# Tuning a minibinder against a RES domain protein

The target is a RES domain-containing protein from Burkholderiales bacteria. Its site is a mostly helical surface, where a patch of aromatic and aliphatic side chains is bordered by charged ones.

Target sequence: MTAFRMVETQYVAATMRLVDSADEQLMLEEMLEASKPPLPPQASGLHYLLAAPFRYVPQTGSRFRAVNSPGIWYGADDPYCACSEIAYWRQRFLLDSAGLLKQTLSTEHSMYEASVQGSALDLLSQPWVLAQEFWMHPSDYTETQKLATLIRESQTELTWVRYAPVRATGHVCAAVFDPRSLTMVTPDGRYEQWHCNTTADKVTLSNGRVRFDF

The starting minibinder, 71 residues long: MNKAELKILKKFVKEMIDEEDKKEFKDILDEMAEEFEDDDDDDDEKREEILVKLLKFLVELKKKKKKKKKK

The binder meets the site with its first and third helices. The structures and binding effects described here may be plausible, but all are computed and none is measured. Each design adds mutations to the working design, the best binder so far, and is compared with it.

## The patch around the target's Trp128

The first design changes isoleucine 8 to methionine and valine 59 to tryptophan. The binder's Ile8 nestles among the target's Leu121, Trp128, Leu150 and Ile151, while Val59 rests on Ala131 and Phe134. Predicted association is strongly disfavored relative to the starting binder.

Met8 trades the target's Trp128 for Leu158, Trp59 reaches Glu133, and the binder's Glu5 loses its hydrogen bond to Trp128. A flexible chain replacing a branched one could disturb the fit, as could a bulky ring replacing a small group.

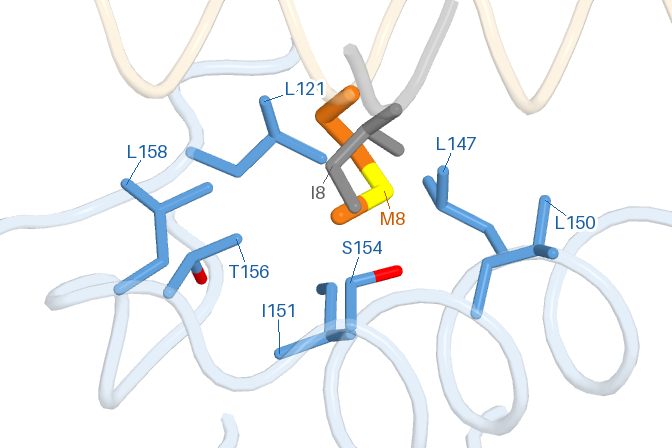
Isoleucine 8 to methionine near the target's Leu121, Leu150 and Ile151, with the old side chain gray, the new one orange and target residues blue. The close-ups each come from a single predicted structure, whose polar contacts are dashed; the text counts only contacts that most of the models share.

Next comes glutamate 5 to glutamine, at the binder residue that hydrogen-bonds to the target's Trp128. This binder should bind more avidly than the starting one, and it becomes the working design.

Gln5 keeps the hydrogen bond, while the binder's Lys62 loses its salt bridge to the target's Asp140. A neutral amide may be easier to tuck against a tryptophan than a carboxylate, but the contacts offer no clear explanation.

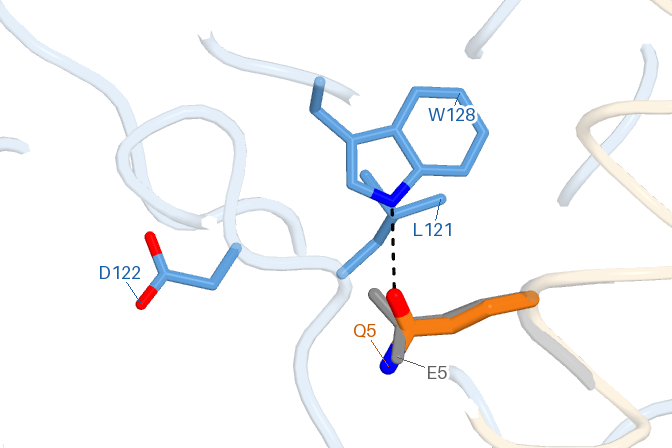
Glutamate 5 to glutamine, with the target's Leu121, Asp122 and Trp128.

## The polar rim

On helix 3, lysine 62 to glutamine alters a side chain lying against the target's Phe134. With it in place, the binder is predicted to underperform the working design.

Gln62 still touches Phe134, but the binder's Leu58 no longer does. Lysine's long chain may support the packing here, and its charge may suit the target's nearby Asp140 and Glu143 even without a steady salt bridge.

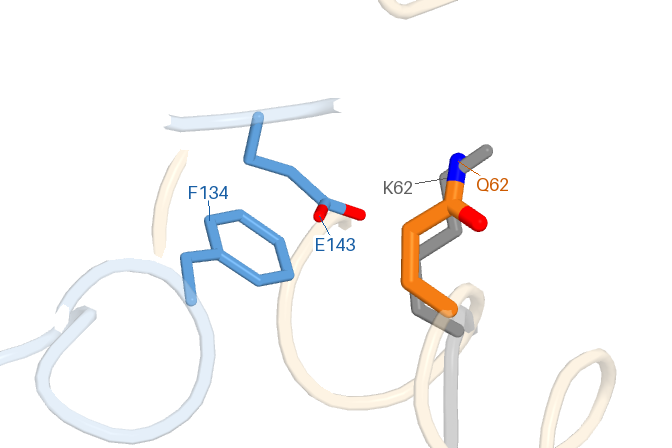
Lysine 62 to glutamine beside the target's Phe134 and Glu143.

Methionine 16 to glutamate changes a helix 1 residue that leans on the target's Glu143 and Lys146. Computed affinity holds about steady, and the working design stays.

Glu16 forms a salt bridge with Lys146 but also sits near the like charge of Glu143, so attraction and repulsion may roughly cancel. The binder's Phe12 also loses touch with the target's Phe134 and Glu143.

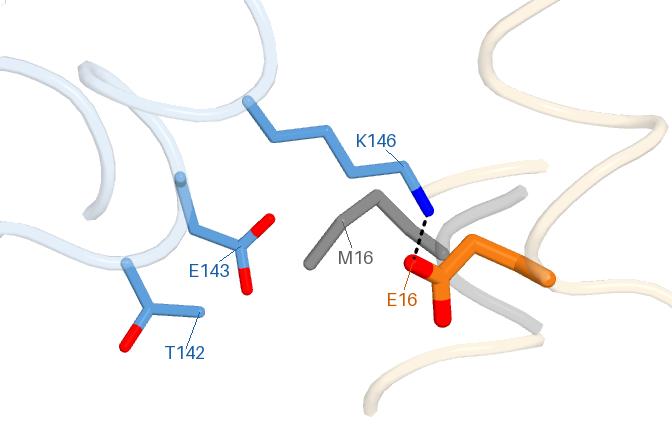
Methionine 16 to glutamate, with the target's Thr142, Glu143 and Lys146.

The following design pairs leucine 6 to arginine with lysine 63 to arginine. Leu6 has no lasting contact with the target, whereas Lys63 forms a salt bridge with its Glu133. Predicted association is on par with the working design, and neither mutation is kept.

Arg6 stays clear of the target, Arg63 preserves the salt bridge, and the binder's Val59 now touches Glu133 too. Exchanging one long positive side chain for another leaves the chemistry much as it was.

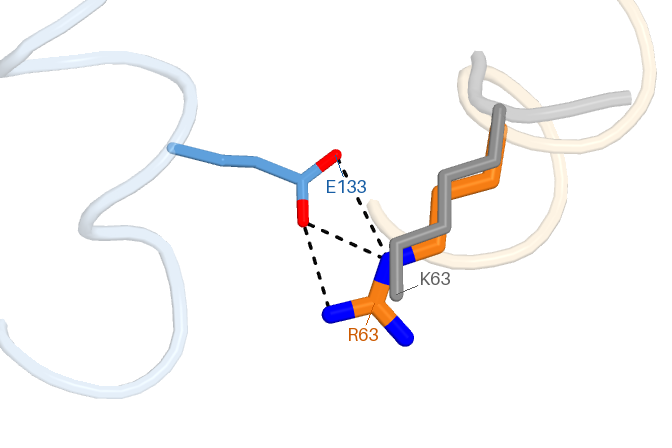
Lysine 63 to arginine opposite the target's Glu133.

Glutamine 5 to glutamate now comes with lysine 11 to aspartate. Gln5 hydrogen-bonds to the target's Trp128, and Lys11 lies on Leu150 while hydrogen-bonding to Ser154. This binder should bind about as avidly as the working design, which remains unchanged.

Glu5 keeps its hydrogen bond, and Asp11 keeps the Leu150 contact but loses Ser154. Restoring glutamate carries no evident cost here, so either glutamine's advantage depends on context or Asp11 offsets its loss.

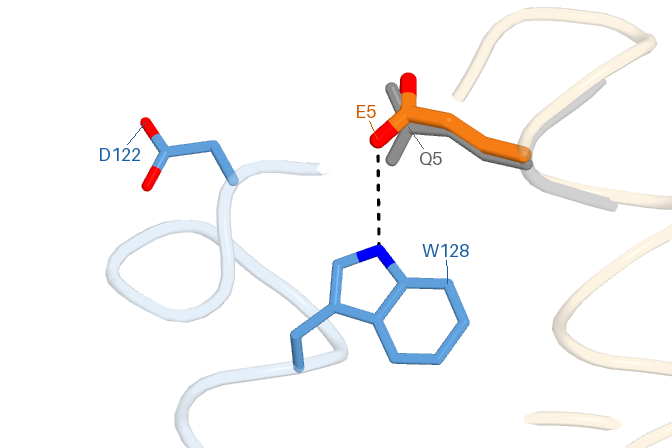
Glutamine 5 to glutamate near the target's Asp122 and Trp128.

## The middle of the interface

Leucine 55 to asparagine replaces the helix 3 side chain that covers the target's Ala131. The resulting binder is predicted to underperform the working design by a wide margin.

Asn55 touches the target's Leu130 instead, and the pose shifts enough that the binder's Glu15 and Met16 both let go of Lys146. A polar amide is probably a poor substitute on this greasy surface, since it must shed water and gains no hydrogen bond to the target in return.

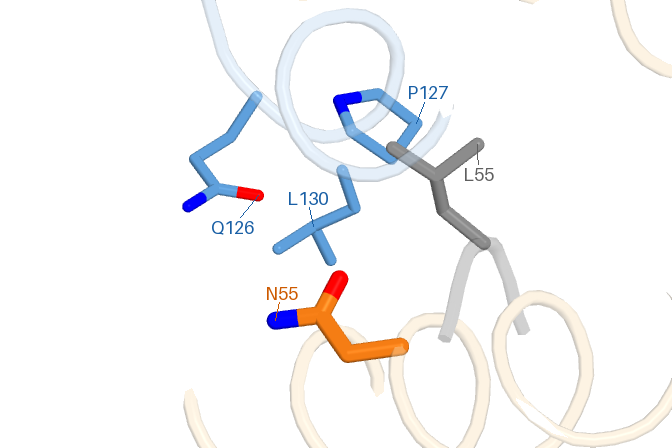
Leucine 55 to asparagine, with the old binder overlaid on the new pose near the target's Gln126, Pro127 and Leu130.

Isoleucine 8 to asparagine is combined with lysine 11 to glutamine. Ile8 fills the hollow formed by the target's Leu121, Trp128, Leu150 and Ile151, and Lys11 spans Leu150 and Ser154. Predicted affinity drops sharply.

The binder no longer settles into a reliable position, so its contacts cannot be read. Putting a polar group in that hydrophobic hollow is the likelier cause, given that position 11 has already accepted aspartate, though the two mutations are not separated.

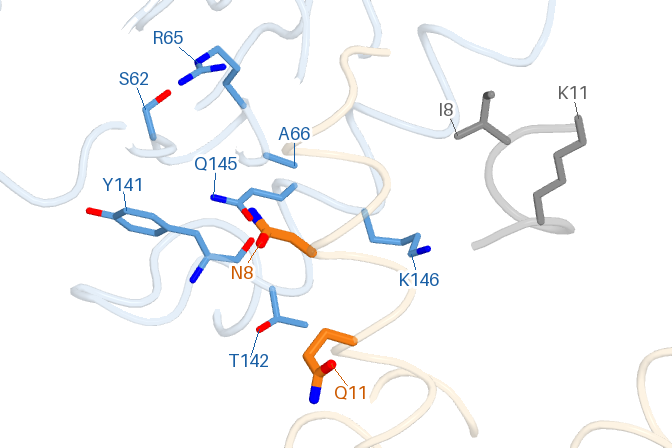
Isoleucine 8 to asparagine and lysine 11 to glutamine, with the variant overlaid on the earlier pose and the target's Arg65, Tyr141, Thr142 and Lys146 among the residues drawn.

Another design takes leucine 9 to valine and lysine 11 to alanine. Leu9 rests on the target's Trp128, and Lys11 on Leu150 and Ser154. Modelled association is disfavored relative to the working design.

Val9 still reaches Trp128 and Ala11 still reaches Leu150, but the Ser154 hydrogen bond goes, and the binder's Ile8 slips off both Trp128 and Leu150. Shortening these side chains together may loosen the packing around Ile8. Valine is also less inclined to form a helix.

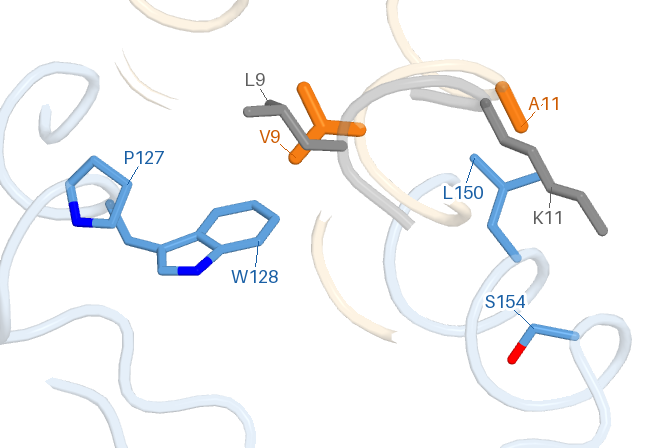
Leucine 9 to valine and lysine 11 to alanine, with the target's Pro127, Trp128, Leu150 and Ser154.

## The flanks and outward-facing positions

Lysine 11 to aspartate returns alongside lysine 63 to arginine. Lys11 contacts the target's Leu150 and Ser154, and Lys63 pairs with Glu133. This binder should bind about as avidly as the working design, and it is not adopted.

Asp11 again gives up Ser154 while staying on Leu150, and Arg63 holds the salt bridge. Neither lysine's charge at position 11 nor its hydrogen bond appears essential.

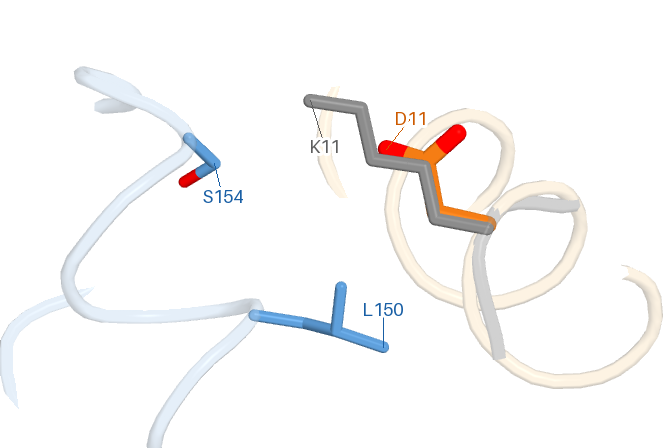
Lysine 11 to aspartate beside the target's Leu150 and Ser154.

Leucine 6 to methionine is then joined with lysine 63 to arginine. Leu6 makes no steady contact with the target, and Lys63 is the partner of its Glu133. With both mutations in place, the binder is predicted to outperform the working design and takes over that role, carrying Gln5, Met6 and Arg63.

Met6 stays off the target, Arg63 keeps the salt bridge, and the binder's Val59 picks up Glu133. The same pattern appeared with Arg6 and Arg63 without any gain, so the contacts leave this result unexplained. Position 6 may act indirectly, through the binder's own structure.

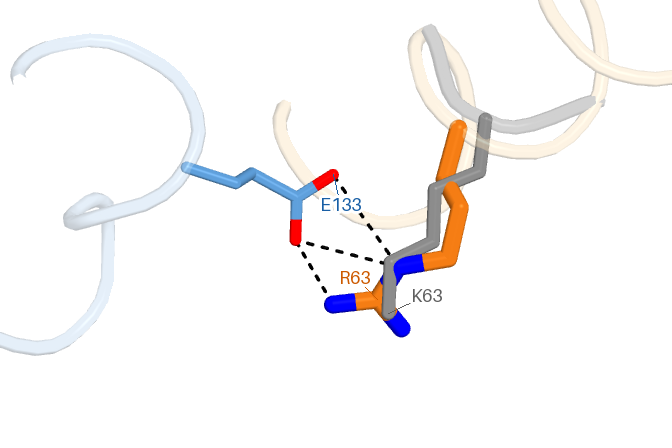
Lysine 63 to arginine, shown with the target's Glu133.

Methionine 16 to glutamate now accompanies leucine 29 to phenylalanine. Met16 lies against the target's Glu143 and Lys146, while Leu29, on helix 2, is away from the interface. Computed affinity goes down.

Glu16 again pairs with Lys146 close to Glu143, and this time the binder's Glu15 loses its own salt bridge to Lys146. The two binder glutamates may compete for one lysine. Since Glu16 alone was neutral in the earlier working design, Phe29 or the changed background could also matter, although Phe29 does not engage the target.

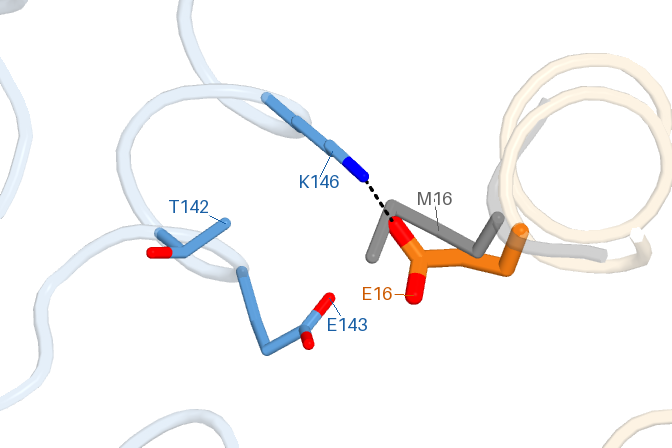
Methionine 16 to glutamate near the target's Glu143 and Lys146.

Leucine 9 to methionine alters another binder residue resting on the target's Trp128. Predicted association is on par with the working design, so leucine stays.

Met9 keeps that contact, though the binder's Leu55 loses a contact it had acquired with the target's Pro127. Methionine seems to offer enough nonpolar reach to stand in for leucine.

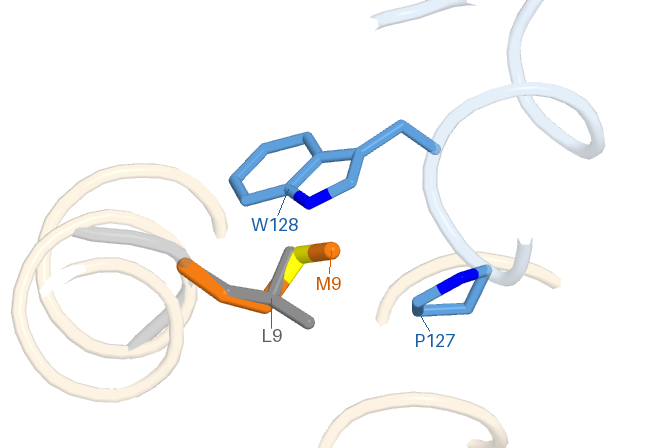
Leucine 9 to methionine against the target's Pro127 and Trp128.

Methionine 16 to glutamate appears with arginine 47 to alanine. Met16 touches the target's Glu143 and Lys146, and Arg47, on helix 3, has no regular partner on the target. This binder should bind less avidly than the working design.

Ala47 remains out of contact. Glu16 once more takes Lys146 while sitting near Glu143, and the binder's Glu15 loses its salt bridge. That loss occurs in both weaker Glu16 designs but not in the neutral one, which fits the idea of competition without clearing Ala47.

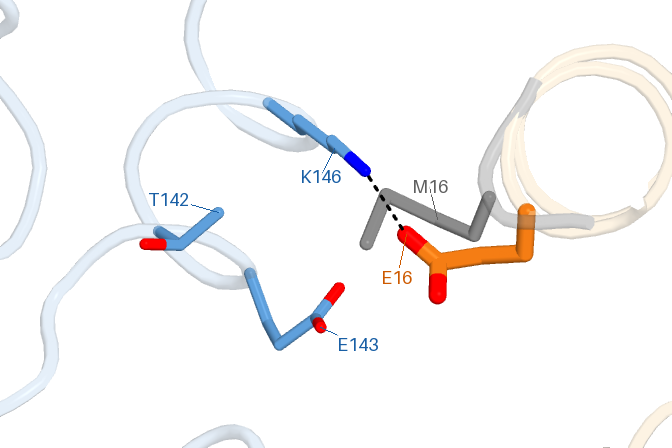
Methionine 16 to glutamate among the target's Thr142, Glu143 and Lys146.

## The packing face of helix 3

Glutamate 15 to alanine is paired with leucine 55 to phenylalanine. Glu15 forms the salt bridge to the target's Lys146, and Leu55 covers Pro127 and Ala131. The binder is predicted to underperform the working design.

Ala15 touches Lys146 and hydrogen-bonds to it through the backbone, but the charge pair is gone. Phe55 spreads onto the target's Trp128 and Leu130, while the binder's Ile8 loses Leu150 and Phe12 loses Phe134. The larger ring may nudge helix 1 out of place, or the missing salt bridge may be the cost.

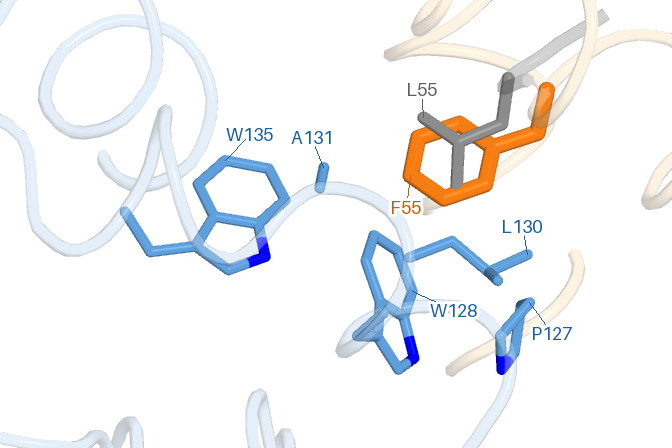
Leucine 55 to phenylalanine, with the target's Pro127, Trp128, Leu130, Ala131 and Trp135.

Leucine 58 to tryptophan enlarges a binder side chain that sits on the target's Phe134. Predicted affinity holds about steady, and the mutation is not carried forward.

Trp58 keeps Phe134 and extends to Glu143, but the binder's Phe12 loses Phe134 and Leu55 loses Ala131. The ring appears to gain contact at its neighbors' expense.

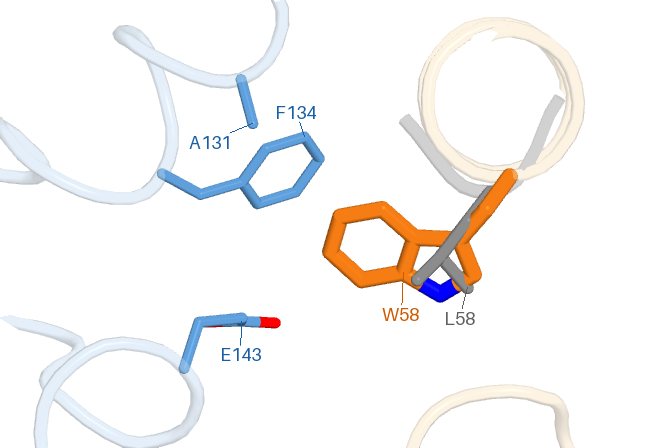
Leucine 58 to tryptophan beside the target's Ala131, Phe134 and Glu143.

## The whole interface

The best design overall carries glutamate 5 to glutamine, leucine 6 to methionine and lysine 63 to arginine. It is predicted to bind better than the starting binder, with a confidently modelled interface.

Its sequence: MNKAQMKILKKFVKEMIDEEDKKEFKDILDEMAEEFEDDDDDDDEKREEILVKLLKFLVELKRKKKKKKKK

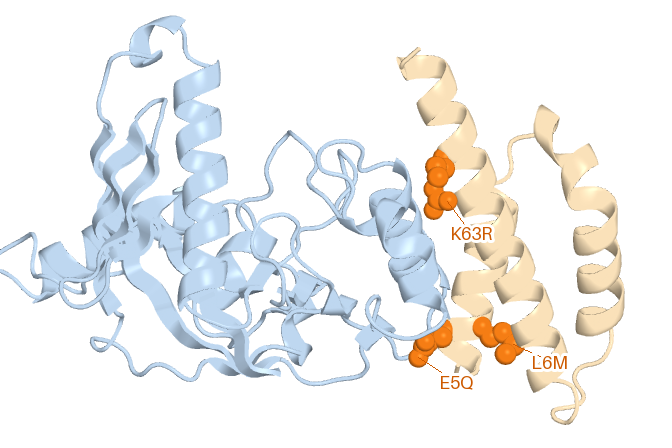
The final complex, with the target pale blue, the binder pale orange and the side chains that differ from the start as orange spheres.

## What this target wants

The predictions favor a snug hydrophobic center. The binder's Ile8 sits against the target's Trp128, Leu150 and Ile151, and Leu55 covers Pro127 and Ala131. Phe12, never mutated, lies among the target's Phe134, Trp135, Leu147 and Leu150. Leucine or methionine suits binder position 9, valine is the safer choice at 59, and leucine or tryptophan fits at 58.

Around that center, they favor a hydrogen-bonding residue at binder position 5 facing the target's Trp128, with a context-dependent preference for glutamine. They also favor keeping Glu15 opposite the target's Lys146, methionine at 16, lysine at 62 and a positive side chain at 63 for the target's Glu133. Position 11 is more forgiving, and Met6 with Arg63 is favored for reasons the contacts do not reveal.

Above all, the predictions argue against polar side chains in the center, clearly at binder position 55 and probably at 8. They also discourage shortening positions 9 and 11 together and adding a glutamate beside Glu15. Extra bulk brings no predicted gain either: none of the designs with a larger ring at 55, 58 or 59 improves on the working design.